# Designing a minibinder against a bacterial DUF4352 protein

The surface that the binder covered on this bacterial DUF4352 domain-containing protein was a patchwork of loops and short strand segments, rich in aromatic and aliphatic side chains. The binder was a 75-residue miniprotein with three helices. All structures here were predicted, and every binding outcome was computed from them rather than measured.

Target sequence: MLHVKLPTALALSLALAGTLALSACDDDNAPEPQQEEASTPTDGDTAGAPTADCPATSVAATTPGGATLTLEHAAAVSLEGGAAYTVYLSDFAIDAASLSMFSTPSVPETGTLFTVSVTIFNAQGELPVLEAGQVVEADRPFGELTFIVTTNEGATFDGNSAGQQGTVTLTAVGDPVCGTVEYSDNVRSLSGSFLAPTRSF

Starting binder sequence: SLHFKNRRAFRAYYGNKYFNVYILFSRIPDKKFREEAKVKLERLRDIIENDGSSEEADEVLKELEELYKEYEASQ

The predicted pose of the binder on its target:
């Protein structure tokens, strides 16, 4: 049994895990969605090349440790052909082809990483594929599409915090995934645009 | 290895990994891979619930990653 004073964020994660583990492991007969890479198969562009709809990554950030910086690097993983994205924003380069669903990218001792996880966190059944133009609000209830922001400053991890507000707007999906983020909570903030080369799972 | 300020941060980090990996495997058509992943995910959940070490949790996540690589290779 989990400890009595599970924090709201931990309770969400562990309660979901307990319920989903039983449900998803026992009832995995939902058809796998056909992967629809991009609603706009733009094709032949060099991954990571900025366009009018996908400007280069530039995200103003404040960190739980009190730093202010601009994050100019982005990379992402996608799950289920674009039903979920984890967008990494950093001040150090990330190779999207090396990304894993099972570990966070290595963060240099002086590096800063923000992780923006966009999904429905109570995933029962088929997840809808996210689309360009979609606006995702922070702090939505369990079972609704939302996003969570966490931060690594070097080896120090800071989980999601109270006071979450803002949006992620996707302007392109697939590889790369592009969008804008406007977010704050009690300890951090993000404001800007990202262009994230994407590894699919 | 990561530094966690308290148990809540540890549980938040690994609970989030648990959730994402659980979803990843739950949609794999091959029942054998789903069943093998379930055993490992139950171990990971136990480590999180009982405030185990990050080394223990990372080892289970590595095992899950190797299982996923086996699935990919079988495709």
């Amino acid at each position: 049994m989990l400890h009595v004073k599970l924090p709201t964020a931990l309770a969400l994660s562990l309660a979901l895990a307990g319920t989903l583990a039983l449900s998803a492991c026992d009832d995995d007969n939902a058809p796998e969605p056909q992967q629809e890479e991009a609603s706009t198969p733009t094709d032949g562009d060099t991954a990571g090349a900025p366009t009018a709809d996908c400007p280069a990554t530039s995200v103003a950030a404040t960190t739980p440790g009190g730093a202010t910086l601009t994050l100019e690097h982005a990379a992402a993983v996608s799950l289920e052909g674009g039903a979920a994205y984890t967008v990494y924003l950093s001040d150090f380069a990330i190779d999207a082809a090396s990304l894993s669903m099972f570990s966070t990218p290595s963060v240099p001792e002086t590096g800063t990483l923000f992780t923006v996880s966009v999904t429905i966190f109570n995933a029962q059944g088929e997840l809808p594929v996210l689309e360009a133009g979609q606006v995702v609000e922070a702090d939505r209830p369990f079972g609704e599409l939302t996003f969570i922001v966490t931060t690594n400053e070097g080896a120090t991890f800071d989980g999601n915090s109270a006071g979450q507000q803002g949006t992620v707007t996707l302007t392109a999906v697939g590889d790369p995934v592009c969008g804008t983020v406007e977010y704050s909570d009690n300890v951090r903030s993000l404001s800007g645009s990202f262009l994230a080369p994407t590894r699919s799972f | 290895s990561l530094h966690f300020k308290n148990r809540r941060a540890f549980r938040a980090y690994y609970g989030n990994k648990y959730f994402n990996v659980y979803i990843l495997f739950s949609r794999i058509p091959d029942k054998k891979f789903r069943e093998e992943a379930k055993v490992k995910l139950e171990r990971l959940r136990d480590i999180i619930e009982n405030d185990g070490s990050s080394e223990e949790a990372d080892e289970v996540l590595k095992e899950l990653e190797e299982l996923y690589k086996e699935y990919e290779a079988s495709q």

In the starting model, the binder's N-terminal loop ran alongside target A155 and F157. Helix 1 crossed target L79, M101, F102, T104 and F121, while helix 3 met target F102. Each trial was compared with the reference, meaning the best design up to that point. Below, residues belong to the binder unless marked as the target's.

## The helices around target F102, and the N-terminal loop

Trial 1 introduced L61E+Y68I, and the binder was predicted to engage the target far less readily. Both helix 3 residues had faced target F102, L61 only grazing it and Y68 resting against it. The variant could not be placed reliably. Adding a charge beside a nonpolar ring and removing an aromatic partner were both plausible causes.

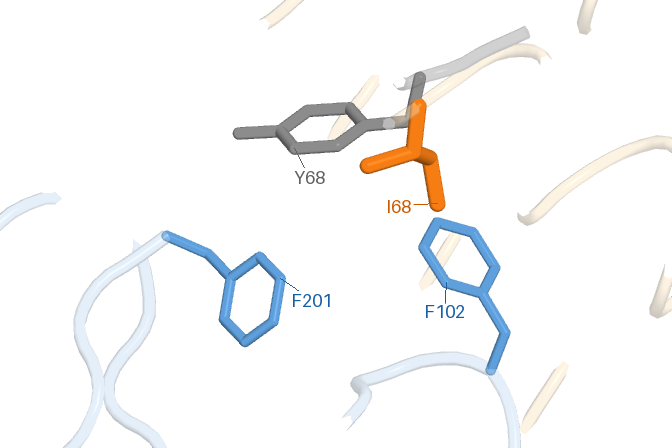
Y68I overlaid on the reference pose near target F102 and F201, with the old side chain gray, the new one orange and target residues blue. The close-ups each come from a single predicted structure, whose polar contacts are dashed; only those that persist from model to model count as bonds in the text.

When L2F+R7I+F25L was modeled in trial 2, the complex was destabilized. The pose moved, and F2 reached target N152 as well as A155, while position 7 stayed clear of the target. In helix 1, L25 lost the contact that F25 had made with target F102, which may have outweighed any gain in the loop.

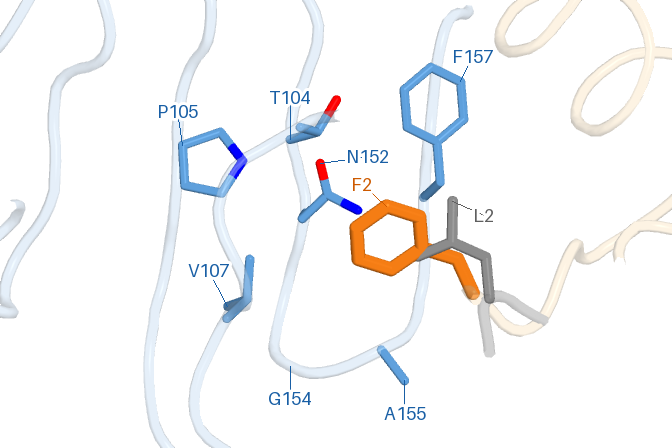
L2F near target N152, A155 and F157.

In trial 3, Y13L+V21W+D51Y severely compromised predicted affinity, and no dependable pose emerged. Y13 had hydrogen-bonded to target T104 and lain against target F157, a double role that leucine cannot fill. Tryptophan may also have been too bulky where V21 met target F102. D51, in a loop, had made no lasting contact.

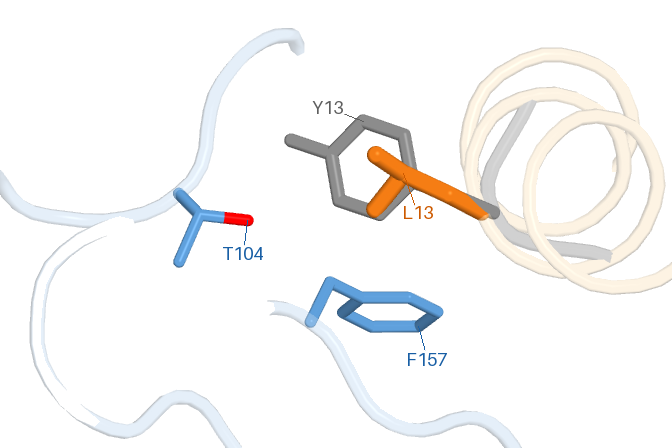
Y13L overlaid on the reference pose near target T104 and F157.

The computed outcome of trial 4, F25L+L61M+E65D, was a loss of engagement. All three original residues had touched target F102, though L61 only lightly. The new pose was uncertain, but losing the ring at 25 and shortening residue 65 could have thinned the cover around that phenylalanine.

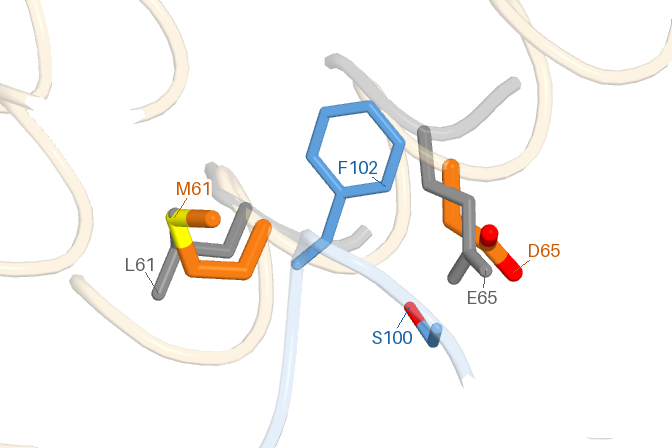
E65D and L61M near target S100 and F102.

## Helix 1 and the loop before it

The R11A+V21Q variant of trial 5 was expected to bind much more weakly than the reference. R11 had leaned on target L6, and V21 on target F102. No trustworthy pose was found, although polar glutamine seemed a poor replacement for valine against an aromatic ring.

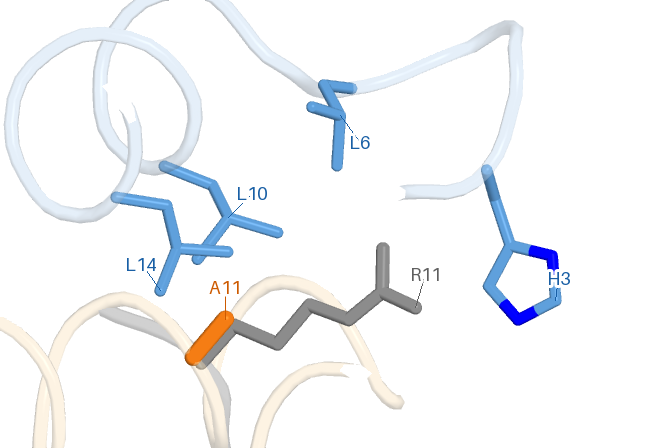
R11A overlaid on the reference pose near target L6, L10 and L14.

Carrying Y22F+L61I, the trial 6 design was predicted to be a far weaker binder, again without a settled pose. Y22 had touched target L20 and hydrogen-bonded to its backbone, and phenylalanine lacks the hydroxyl for such a bond. Isoleucine's branched shape might also have disturbed helix 3 near target F102. None of these variants had displaced the starting design.

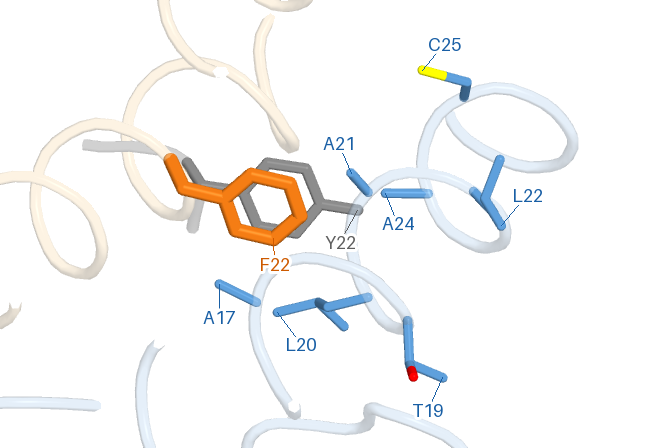
Y22F near target A17, L20 and A21.

With L2I+H3K in trial 7, the modeled binder engaged the target more readily, and it became the reference. Residue 2 moved from target A155 onto target F157, a larger nonpolar surface. K3 kept histidine's backbone hydrogen bonds to target A155 and F157, which need no particular side chain. As the pose adjusted, R27 also gained a hydrogen bond to the backbone of target E80. The separate contributions were unresolved.

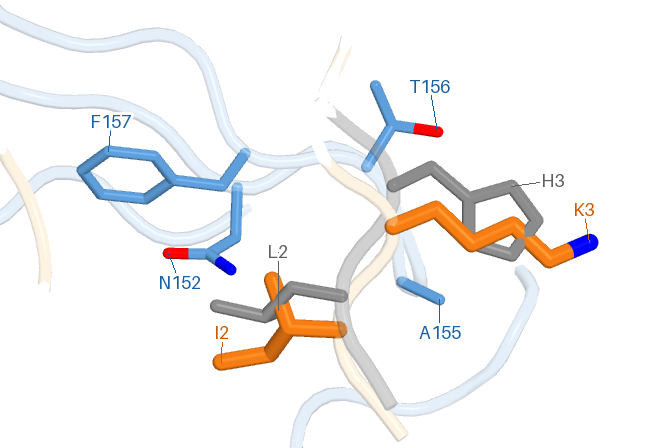
H3K and L2I near target A155, T156 and F157.

When F19W+V21Y+R27N was modeled in trial 8, the complex was greatly destabilized and its geometry was uncertain. F19 had sat against target F121 and N122, and V21 against target F102, so larger rings may have crowded both sites. Asparagine was also much shorter than R27, which had reached target L79 and the E80 backbone.

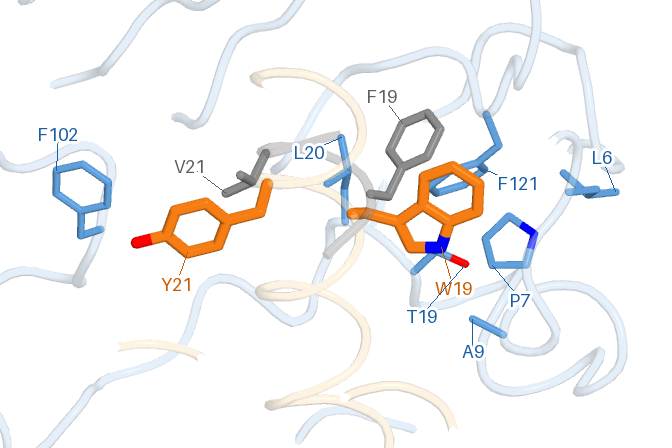
F19W and V21Y near target L20, F102 and F121.

In trial 9, I23L+K38R+K62M boosted predicted affinity and was carried forward. L23 touched target L79 and L127 just as isoleucine had, and neither position 38 in helix 2 nor position 62 in helix 3 held a steady contact before or after. The pose shifted, but these contacts did not explain the gain. Leucine's greater preference for helices was one possibility.

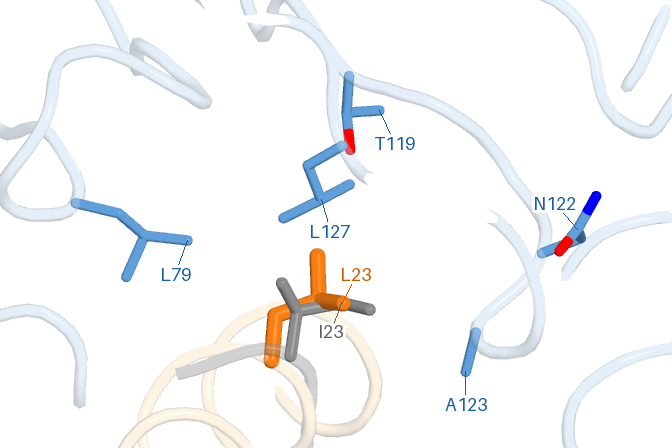
I23L near target L79, T119 and L127.

## The nonpolar face of helix 1 and its neighbors

The predicted outcome of trial 10, F19V+R34M+A37M, was a large loss. F19 had by then nestled among target L14, I120, F121 and N122, a space that valine probably could not fill. In helix 2, R34 had only brushed target M1 and L2, and A37 had no stable contact. The variant lacked a credible pose.

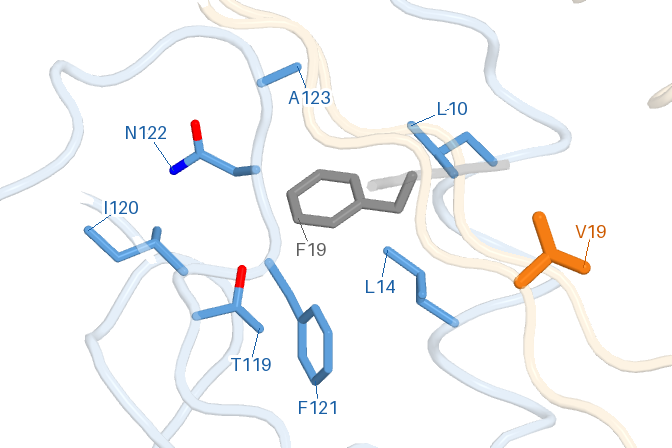
F19V overlaid on the reference pose near target L14, I120, F121 and N122.

The K3I+L24A variant of trial 11 was expected to bind far more weakly than the reference. I3 preserved the loop's backbone hydrogen bonds and touched target A155. However, L24 had bridged target L79, M101, F102 and F201, whereas alanine reached only M101. In the altered pose, N20 met target L79, and Y68 traded target F201 for M101. Emptying the hydrophobic site at 24 was the likelier cause.

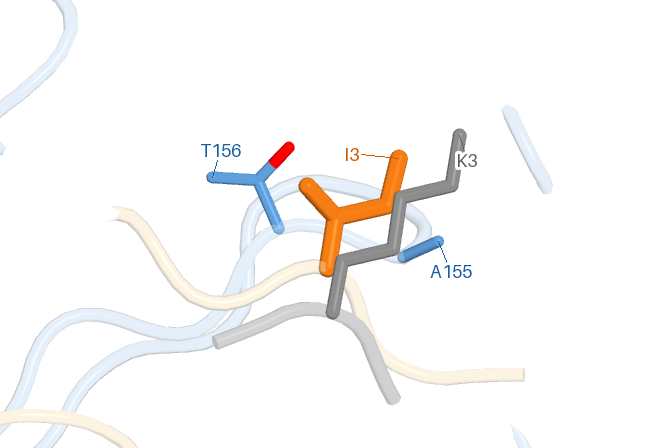
K3I near target A155 and T156.

Carrying Y13G+L24Y+R45Y, the trial 12 design was predicted to be a weaker binder. Glycine gave up the hydrogen bond to target T104 and scarcely reached target F157. Y24 kept target M101 and F201 but lost L79 and F102, suggesting that shape mattered there as well as size. Y45, in helix 2, found target K5, but the rearrangement separated I2 from target F157 and broke a hydrogen bond between E65 and target S100.

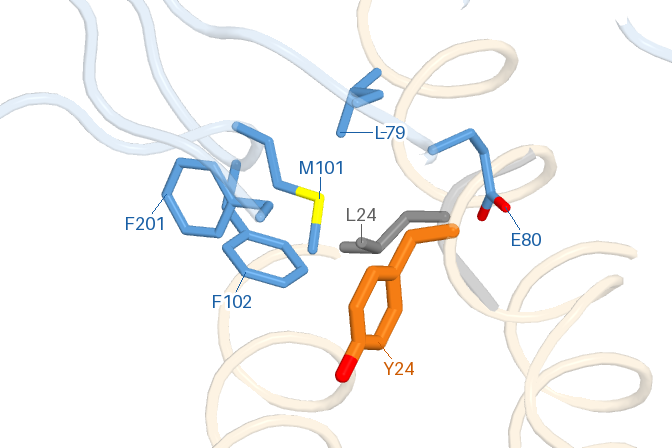
L24Y near target L79, M101, F102 and F201.

With R11I+R45Q in trial 13, predicted binding stayed about the same, and the reference was retained. Neither arginine had held a steady contact in the reference. After a shift in pose, I11 touched target S13 and A17, and Q45 touched target P7. New contacts with the target's N-terminal stretch apparently added little.

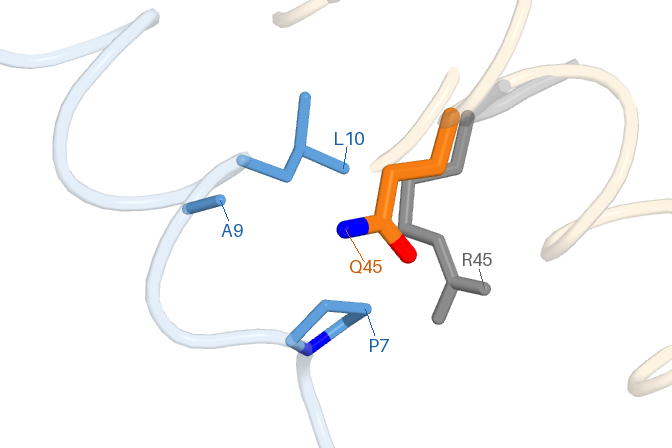
R45Q near target P7, A9 and L10.

## Helix 3 and the flanks of helix 1

When A9T+F19T+E65F was modeled in trial 14, the complex was strongly destabilized. In the shifted pose, T9 sat more firmly against target F157 than alanine had, but small, polar T19 lost its hold on the patch around target F121. F65 still met target F102 but could not replace glutamate's hydrogen bond to target S100. Either loss could have contributed.

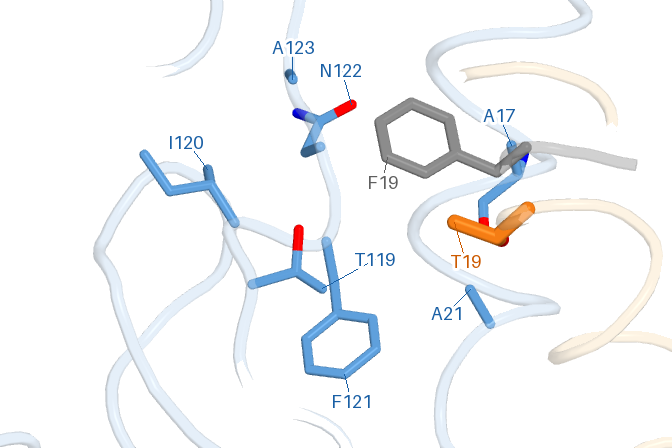
F19T near target I120, F121 and N122.

In trial 15, E65Y+Y68A sharply compromised predicted affinity and left no reliable pose. E65 had joined target S100 and F102, while Y68 had covered target F102 and F201. Alanine removed that aromatic cover, and a ring at 65 evidently did not compensate.

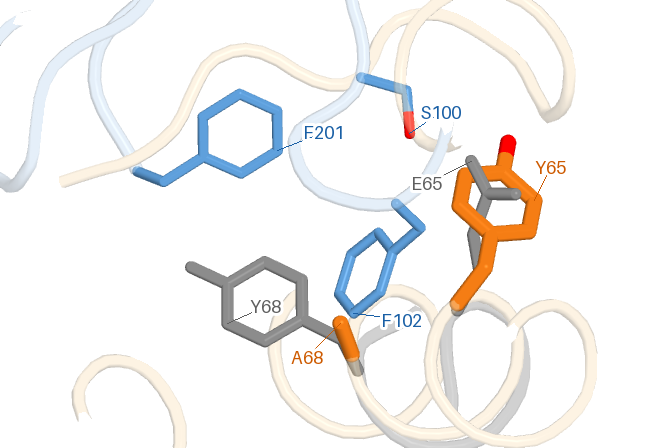
E65Y and Y68A overlaid on the reference pose near target S100, F102 and F201.

The computed outcome of trial 16, R27Q, was an improvement, and the variant became the reference. Arginine had lain against target L79 and E80 and hydrogen-bonded to the E80 backbone. Glutamine bonded to the backbone of target F201 instead. The binder also resettled, bringing R11 to target A17, Y22 to the target L6 backbone and R45 to target L10. This lone substitution earned the credit, perhaps because a shorter, neutral side chain allowed better seating.

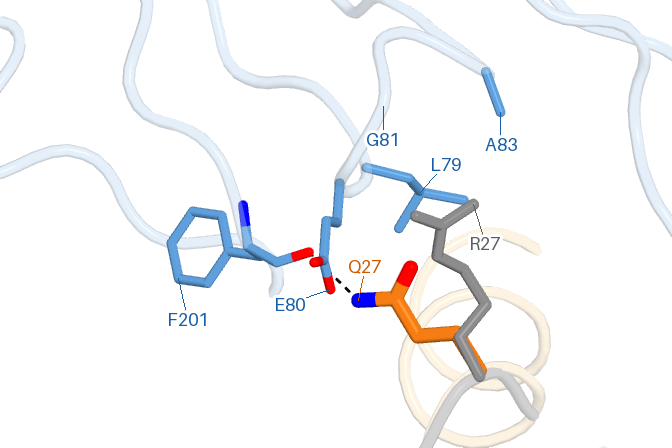
R27Q near target L79, E80 and F201.

The R8E+K17L variant of trial 17 was expected to bind more strongly than the reference, and it was kept. E8 gave up arginine's contact with target L20. L17 stayed against target S103 but lost lysine's hydrogen bond to target T104. With the change in pose, R11 left target A17 and Y22 left target L6. These losses did not explain the improvement, though leucine may have been easier to bury than charged lysine.

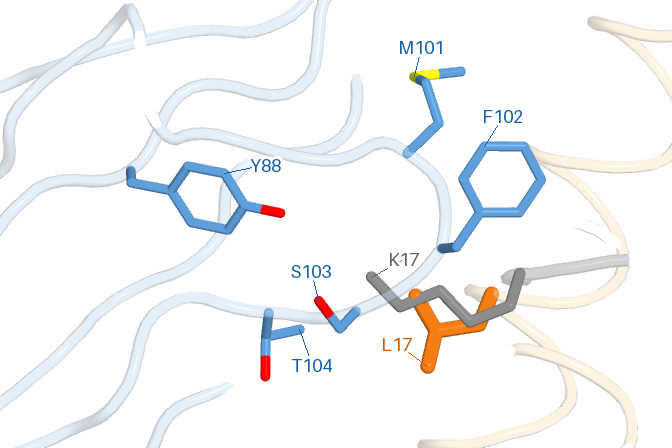
K17L near target F102, S103 and T104.

## The assembled interface

The best design overall carried L2I+H3K+R8E+K17L+I23L+R27Q+K38R+K62M. It was predicted to bind far better than the starting design, with a confidently modeled interface.

Final binder sequence: SIKFKNREAFRAYYGNLYFNVYLLFSQIPDKKFREEARVKLERLRDIIENDGSSEEADEVLMELEELYKEYEASQ

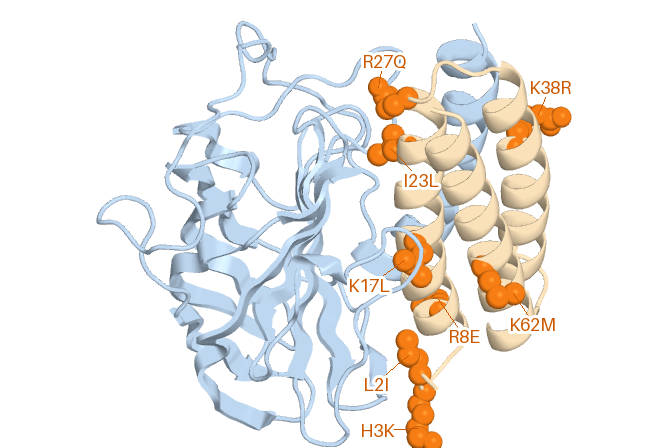
The whole final complex, with the target pale blue, the binder pale orange and side chains that differ from the start as orange spheres.

The predictions favored a nonpolar cradle for target F102, built from V21, L24, F25, L64, E65 and Y68. Within it, they preferred a compact hydrophobic residue at 21, leucine at 24 to span target L79, M101, F102 and F201, and aromatic rings at 25 and 68. Nearby, F19 met target F121, and L23 met target L79 and L127.

In the loop, the favored design set I2 and F4 against target F157, paired the backbone of residue 3 with target A155 and F157, and formed a salt bridge from K5 to target D158. Y13 and E65 each combined packing with a hydrogen bond, to target T104 and S100 respectively. At the margins, the models favored glutamine over arginine at 27 and accepted leucine at 17.

The predictions argued against resizing residues 19 or 24, placing bulky or polar groups at 21, removing the rings at 13, 25 or 68, and replacing E65. Because those substitutions came in combinations, each warning remained an inference. Extra contacts with the target's N-terminal stretch came and went, and offered no consistent predicted benefit.